Side-chain changes in a nanobody designed against FrhD

The starting design is a 115-residue nanobody that sits against a largely helical patch of FrhD, a bacterial protein of the coenzyme F420-reducing hydrogenase system. All structures and binding outcomes described here are computational estimates, and none has been measured.

Target sequence: MANGFSGYESKTVVVLGIGNVLFGDDGFGPEVIEFLQEKYTVPENVVLINAGCSARSILFDILLSEKKPEKIIIIDAFDIGLKPGKIFEINIDEIPENKIDDFSMHQIPTSNLLKELRDASKIEIKIISCQPENIPETVSMGLSGKISNAIPAVCRLVMKEIKKQPVK

Starting binder sequence: QVQLQESGGGLVQAGGSLRLSCAVSGITVSDYSMYWYRQAPGKQRELVAIILSNDDAGYADSAKGRFTISRDNTKNTVYLQMDNLKPEDTAVYYCNARRGTTSYWGQGTQVTVSS

Backbone model:
Amino acid sequence: MANGFSGYESKTVVVLGIGNVLFGDDGFGPEVIEFLQEKYTVPENVVLINAGCSARSILFDILLSEKKPEKIIIIDAFDIGLKPGKIFEINIDEIPENKIDDFSMHQIPTSNLLKELRDASKIEIKIISCQPENIPETVSMGLSGKISNAIPAVCRLVMKEIKKQPVK
Amino acid sequence: QVQLQESGGGLVQAGGSLRLSCAVSGITVSDYSMYWYRQAPGKQRELVAIILSNDDAGYADSAKGRFTISRDNTKNTVYLQMDNLKPEDTAVYYCNARRGTTSYWGQGTQVTVSS
Repeated sequence: MANGFSGYESKTVVVLGIGNVLFGDDGFGPEVIEFLQEKYTVPENVVLINAGCSARSILFDILLSEKKPEKIIIIDAFDIGLKPGKIFEINIDEIPENKIDDFSMHQIPTSNLLKELRDASKIEIKIISCQPENIPETVSMGLSGKISNAIPAVCRLVMKEIKKQPVK
Repeated sequence: QVQLQESGGGLVQAGGSLRLSCAVSGITVSDYSMYWYRQAPGKQRELVAIILSNDDAGYADSAKGRFTISRDNTKNTVYLQMDNLKPEDTAVYYCNARRGTTSYWGQGTQVTVSS
């Protein structure tokens, strides 16, 4: 997937769907992106990216680029013990620091890269997540019903966030 | 007082290698993100490499595969190993330590790559 090119260079809002569609509810982020692309028209300043398992590379490319977005919206499934299908935001200041940024495991992403984007590059970071029901250890494609049913609500939250004025 | 001192620059033939060092005092490098920038004459300063406090590292497209950023916490020093150098790499190279909005800069070291 060629998501590492500068297709976001003129975009002020980047929306990333993170996760592996081969492992049950871990496919939530990518599925939300596909739903947005299929059912919505986004403003010209916005790009929707199915990041899959390549989020680290995309985020470093943004960090190293001269032209940066004003906002990055991250969509992921993350298990924090809530009721399956519950939609929540992740505060990056509450993510434990790690030595390695590991988006492929769908833990809360290591906060170092996200904090660097926010603090050094002054990019607003919004993380919208859904509590998974099932992330199997073997390949098992398809979202559980509760997680699939959360997609429309997450899309509405994303569209609302896309239309917000930049925080000054 | 915080001091970042770059060294290891110089004149090198195209295809050659250099290792830049950034010796740091007054702060602990492992608590900071460390950046290498470069600035060629008449051009804007550009970011070349970053090493985050958790040792994760990223590189500009012009540096990928040729440059390696690293950190030695026992020496409080950051390195930029530059291999397969090209004339386009000619620039003053700067070390920068960042933590949130706090930022410290070195004075730079000249790298000149002849054809």

Residues are numbered sequentially along each chain, not by an antibody scheme. The binder's CDR2 supplies most of the interface. Its I50 rests on target L63 and L64, and its L52 lies among target F60, N112, L113 and E116. Binder S53 hydrogen-bonds to target N112, against which binder N54 also packs. Binder D56 forms a salt bridge with target R56 and leans on target F60, while binder A57 makes a backbone hydrogen bond to the same arginine.

In CDR1, binder S33 and Y35 hydrogen-bond to target E116. In the framework, binder L47 meets target L64, and binder K64 pairs with target D61, which also lies near the like charge of the binder's own D61. Each trial is made from the baseline, the best design so far, and is compared with it.

Trial 1. Predicted binding to the target, given G58A, drops sharply. Binder G58, in CDR2, only grazes target F60 and L64, and the alanine variant cannot be placed reliably. Glycine may allow a close approach to this hydrophobic surface, or a backbone shape, that even a methyl group disturbs.

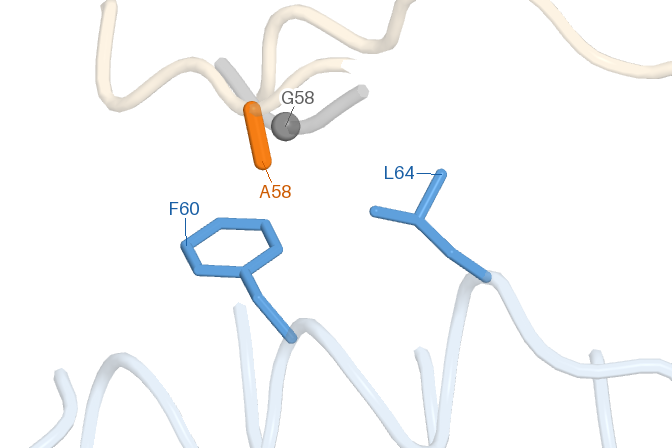
G58A is shown beside target F60 and L64, with the old residue in gray, the new one in orange and target residues in blue. These views use one predicted model apiece and draw its polar contacts as dashes; some don't hold up in repeat predictions, and the text doesn't count them.

Trial 2. Adding L52N to the binder should make binding much weaker. The CDR2 leucine nestles against target F60, N112, L113 and E116, whereas the variant has no dependable binding position. Asparagine is similar in size but polar, so it probably makes a poor partner for the target's phenylalanine and leucine.

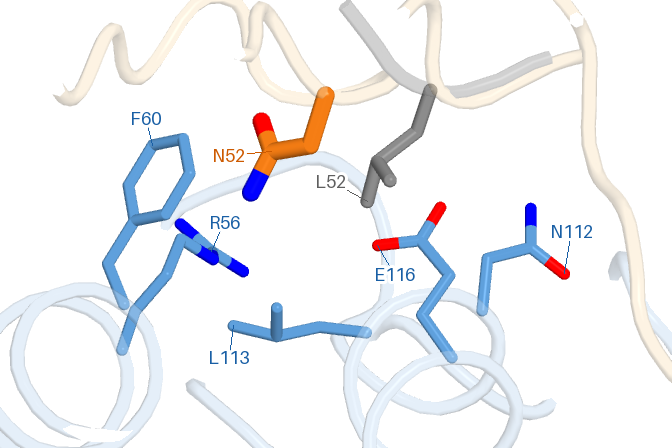
L52N is shown among target R56, F60, N112, L113 and E116.

Trial 3. N54T gives a large predicted impairment. In the baseline, this CDR2 asparagine lies against target N112; with threonine, the complex is too uncertain to assign contacts. Threonine branches close to the backbone and may suit the loop's turn less well.

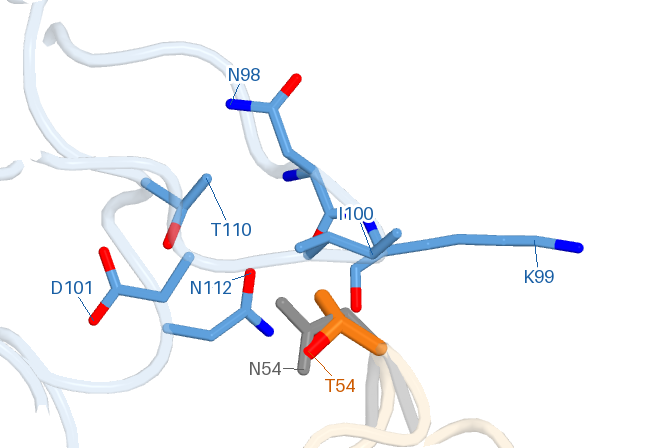
N54T is overlaid on the baseline pose, near target N98, D101, T110 and N112.

Trial 4. Modelled binding, given I50M, falls steeply. Binder I50, at the start of CDR2, fits against target L63 and L64, and no convincing arrangement emerges with methionine. Both side chains are hydrophobic, which suggests that the compact, branched shape of isoleucine matters here.

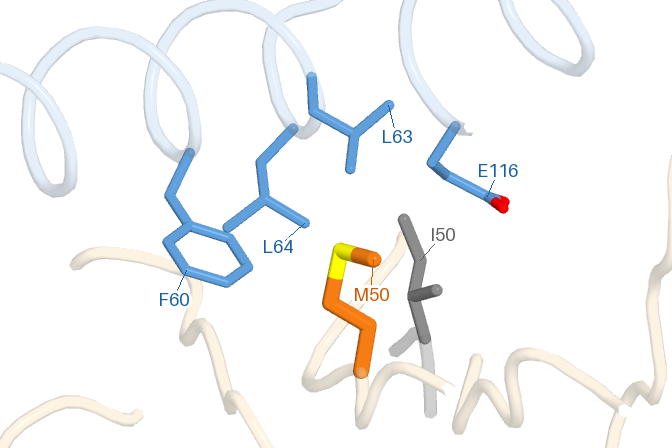
I50M is shown with target F60, L63, L64 and E116.

Trial 5. Introducing I50D should weaken binding greatly. A carboxylate replaces the hydrocarbon that meets target L63 and L64, and the binder's placement again becomes uncertain. Burying a charge beside leucines is likely to be costly, and aspartate, like methionine, lacks the shape of isoleucine.

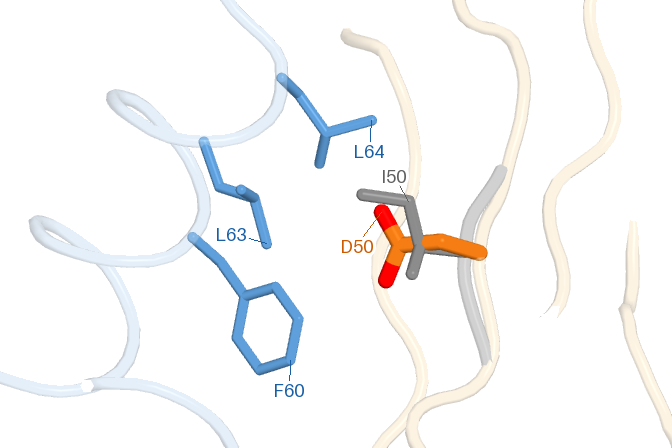
I50D is overlaid on the baseline pose, beside target F60, L63 and L64.

Trial 6. M34I is a predicted improvement. Neither residue at this CDR1 position keeps any regular contact with the target, so contacts do not explain the gain. The side chain usually points into the nanobody core and might influence how neighboring binder S33 and Y35 are presented. M34I is carried forward into the baseline.

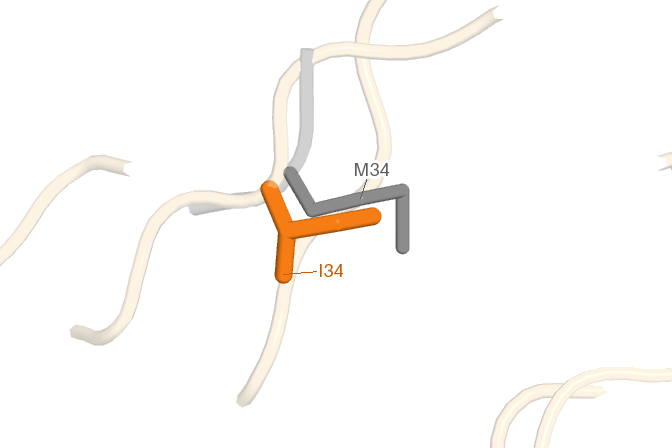
M34I is shown in close-up, with no target residue near enough to draw.

Trial 7. Computed binding, given N54D, D55G and S103A, drops. Binder D54 keeps the asparagine's packing against target N112 and adds a hydrogen bond to it. Binder positions 55 in CDR2 and 103 in CDR3 have no lasting target contact before or after. Glycine could loosen the loop, but this trial cannot separate the changes, and the set is not kept.

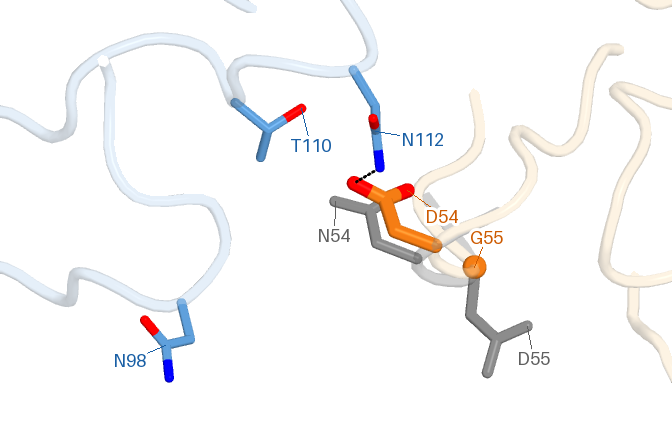
N54D and D55G are shown near target N98, T110 and N112.

Trial 8. Adding A57K, G58A and T101S should make binding far weaker. In the baseline, binder A57 bonds through its backbone to target R56, binder G58 brushes target F60 and L64, and binder T101 in CDR3 has no consistent partner. The variant yields no trustworthy complex. G58A is damaging alone in trial 1 and may be sufficient here, though the other changes could contribute.

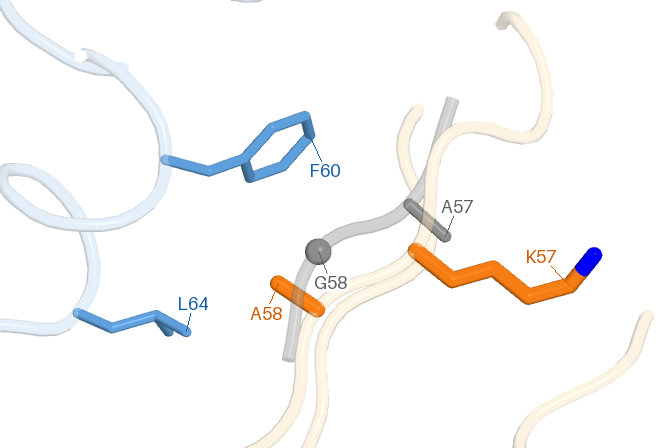
G58A and A57K are shown beside target F60 and L64.

Trial 9. Y35D, A57N and G58R together give a severe predicted impairment. The original binder residues meet target E116, R56 and the F60/L64 surface, respectively, and their replacements cannot be located with confidence. Aspartate would face the like charge of target E116, and arginine would need room where even alanine seems unwelcome. Either could account for the loss.

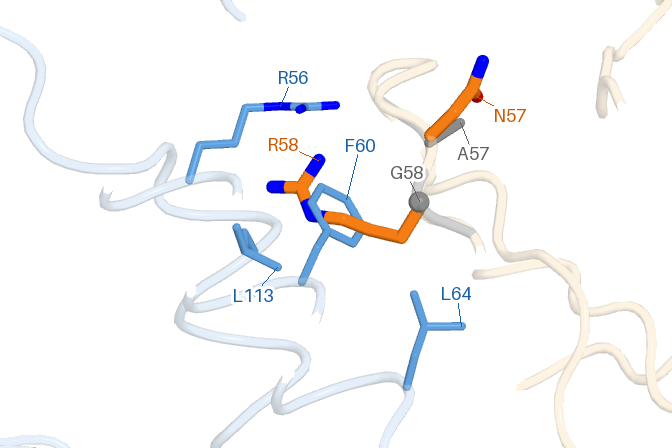
G58R and A57N are overlaid on the baseline pose, with target R56, F60, L64 and L113.

Trial 10. Predicted binding, given Y59D, declines. Tyrosine and aspartate at this CDR2 position both only skim target L64, but contacts disappear elsewhere: binder L52 no longer packs against target N112, and binder K64 loses its salt bridge to target D61. The tyrosine may therefore help hold nearby parts of the binder in place.

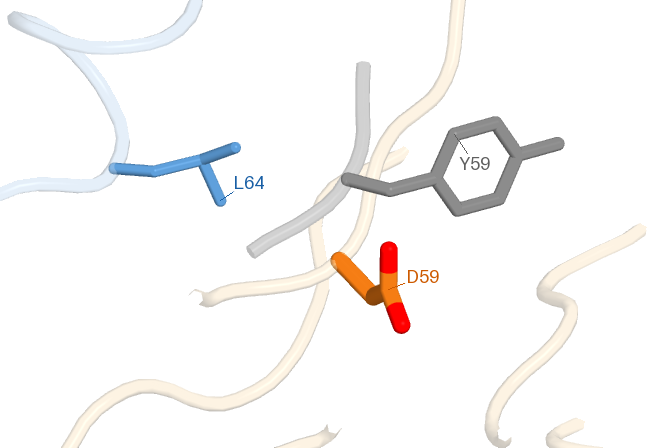
Y59D is shown next to target L64.

Trial 11. Putting Y35R into the binder should make binding much weaker. The CDR1 tyrosine both hydrogen-bonds to and rests against target E116, while arginine forms a salt bridge with it. Binder I50 leaves target L64 and picks up target F60 and E116, and binder R98 gains contact with target A120. The new charge pair apparently cannot compensate for the missing ring and the rearranged packing.

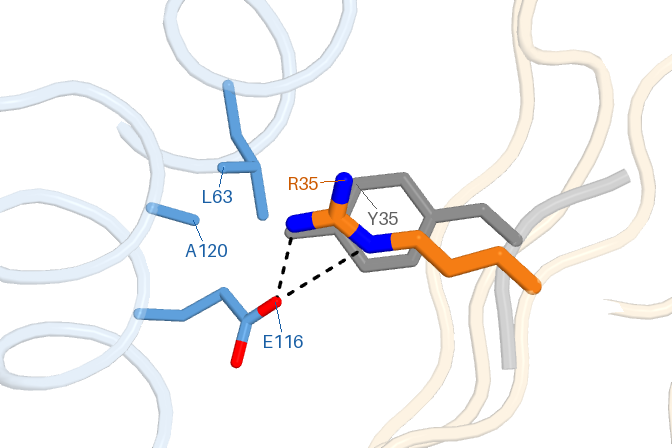
Y35R is shown with target L63, E116 and A120.

Trial 12. T28P, V29S and N54D together are a predicted improvement. Binder D54 again adds a hydrogen bond to target N112 while retaining the packing, and CDR1 positions 28 and 29 make no sustained target contact in either form. The bond may help, as may a CDR1 stiffened by proline, but no change is isolated, and N54D also belongs to the unfavorable set in trial 7. All three join M34I in the baseline.

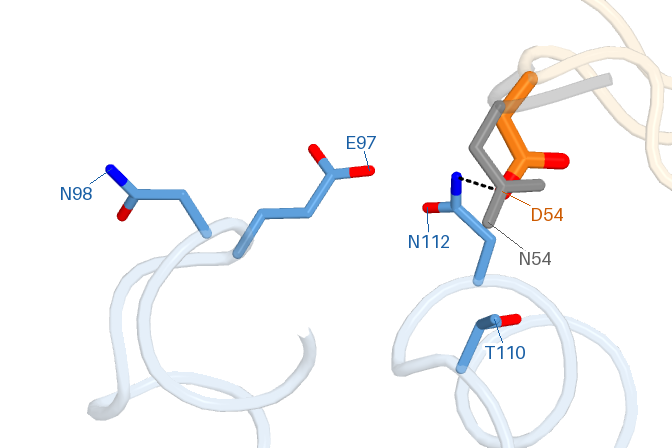
N54D is shown near target E97, N98, T110 and N112.

Trial 13. Modelled binding, given Y35W, L52A and G100L, falls sharply, and the binder has no well-defined position. Tryptophan removes the hydroxyl that binder Y35 offers target E116. Alanine strips away most of the side chain with which binder L52 reaches target F60 and L113, consistent with the need for leucine suggested by trial 2. Binder G100 in CDR3 only brushes target D119 and A120 beforehand. The share of each change is unknown.

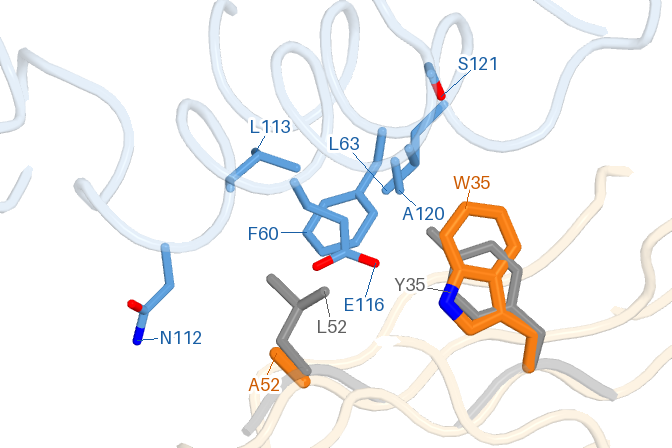
Y35W and L52A are overlaid on the baseline pose, among target F60, L63, N112, L113, E116 and A120.

Trial 14. Adding S53N, D56E and Y59H to CDR2 should weaken binding greatly. In this baseline, binder S53 and Y59 lightly touch target N112 and L64, respectively, while binder D56 pairs with target R56 and lies against target F60. The variant's contacts cannot be assigned reliably. Glutamate preserves the charge but may be too long for that arrangement, although either accompanying change could also be responsible.

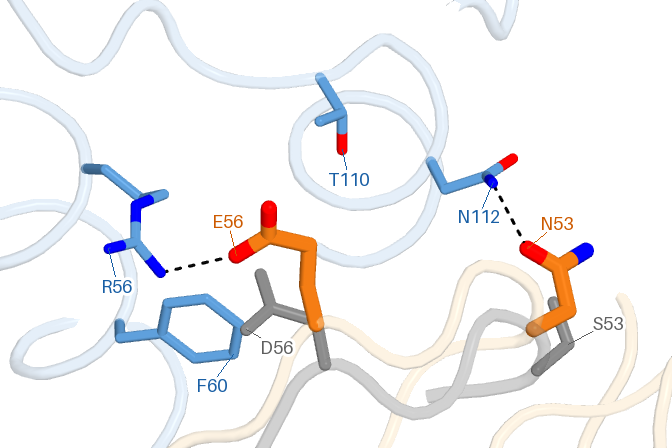
D56E and S53N are shown with target R56, F60, T110 and N112.

Trial 15. Y59W is a predicted impairment. The larger ring makes the same marginal contact with target L64 as tyrosine, so the contacts offer no explanation. With both aspartate and tryptophan disfavored, tyrosine may simply fit its surroundings in the binder better.

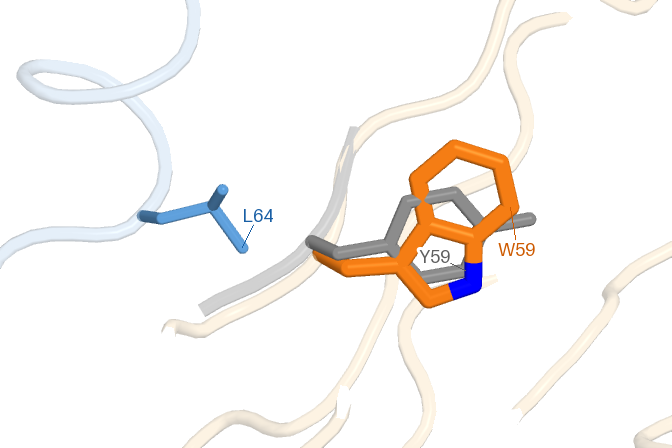
Y59W is shown next to target L64.

Trial 16. Computed binding, given G100R, drops. The CDR3 glycine grazes target D119 and A120, whereas arginine grazes only D119 and forms no salt bridge with it. A long, flexible cation seems to gain little from merely being near an acidic residue.

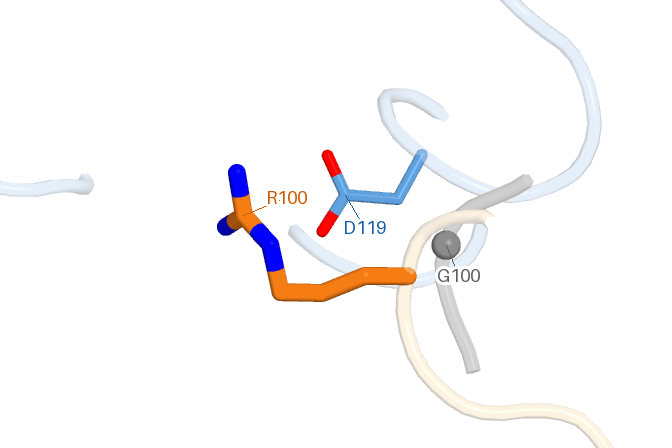
G100R is shown beside target D119.

Trial 17. Introducing S33T, Y35N and D54S should make binding far weaker. These changes replace the binder's hydrogen-bonding partners for target E116 in CDR1 and for target N112 in CDR2, and no credible binding arrangement remains. All the replacements can still form hydrogen bonds, which suggests that reach and geometry matter at one or more of these sites.

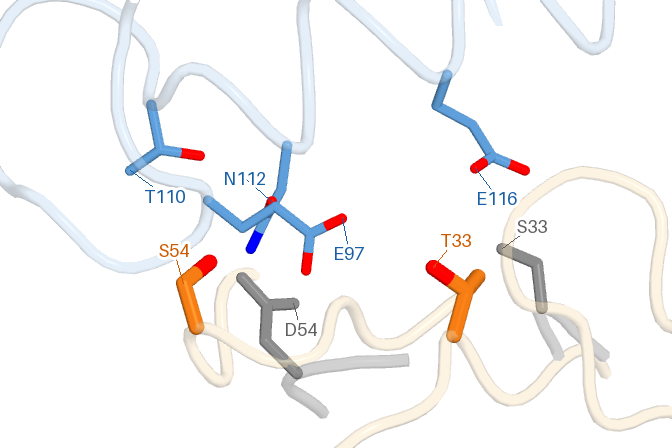
D54S and S33T are shown with target E97, T110, N112 and E116.

Trial 18. S103A is a predicted improvement and is kept. Neither residue at this CDR3 position engages the target steadily, but binder T101 now rests against target D119, and binder D61 no longer lies close to target D61. The benefit is presumably indirect, through added packing and less repulsion. With N54D and S103A both now retained, D55G becomes the likeliest cause of the loss in trial 7, though it is never tested alone.

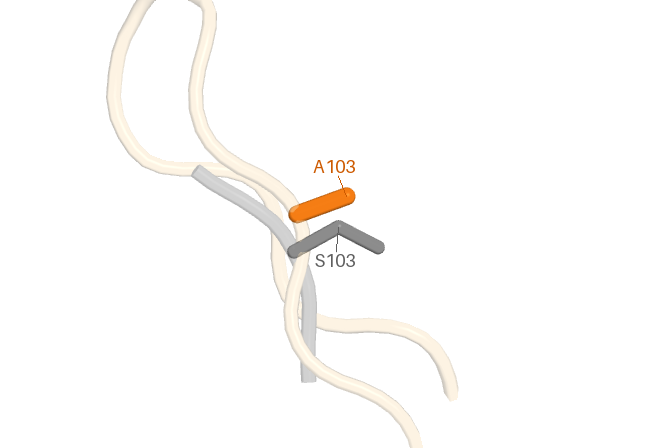
S103A is shown in close-up, with no target residue near enough to draw.

The best design overall carries T28P, V29S, M34I, N54D and S103A. It is predicted to bind far better than the starting design, and its interface is modelled with confidence.

Final binder sequence: QVQLQESGGGLVQAGGSLRLSCAVSGIPSSDYSIYWYRQAPGKQRELVAIILSDDDAGYADSAKGRFTISRDNTKNTVYLQMDNLKPEDTAVYYCNARRGTTAYWGQGTQVTVSS

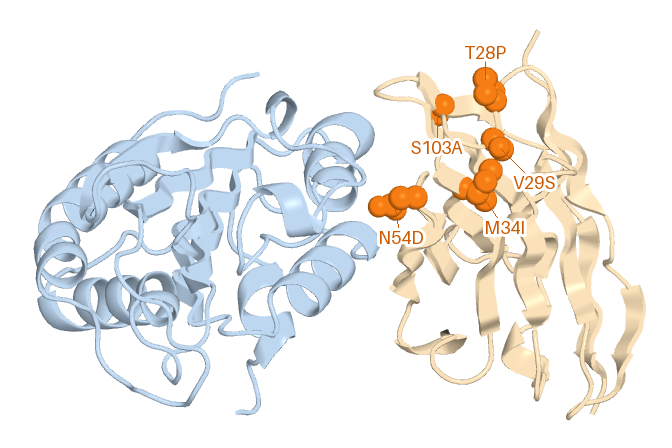
The whole final complex is shown with the target in pale blue, the binder in pale orange and the side chains that differ from the start as orange spheres.

Against this target, the predictions favor a closely fitted hydrophobic center on target F60, L63, L64 and L113. The binder supplies it with branched aliphatic side chains at I50 and L52, supported by the untested L47, with glycine preferred at position 58 and tyrosine at 59.

Around that center, the predictions favor well-placed polar groups: binder S33 and the aromatic Y35 for target E116, binder D54 for target N112, and binder D56 with the A57 backbone for target R56. The evidence for S33, D54, D56 and A57 comes only from contacts and combined changes. At the edge, binder R98 hydrogen-bonds to the backbone of target A120, and binder T101 lies against target D119.

The predictions disfavor polar or differently shaped replacements at binder positions 50 and 52, added bulk at 58, threonine at 54, aspartate or tryptophan at 59, and arginine at 35 or 100 despite the nearby target acids. They favor preserving the central side chains and refining the residues around them, including some that make no steady contact with the target.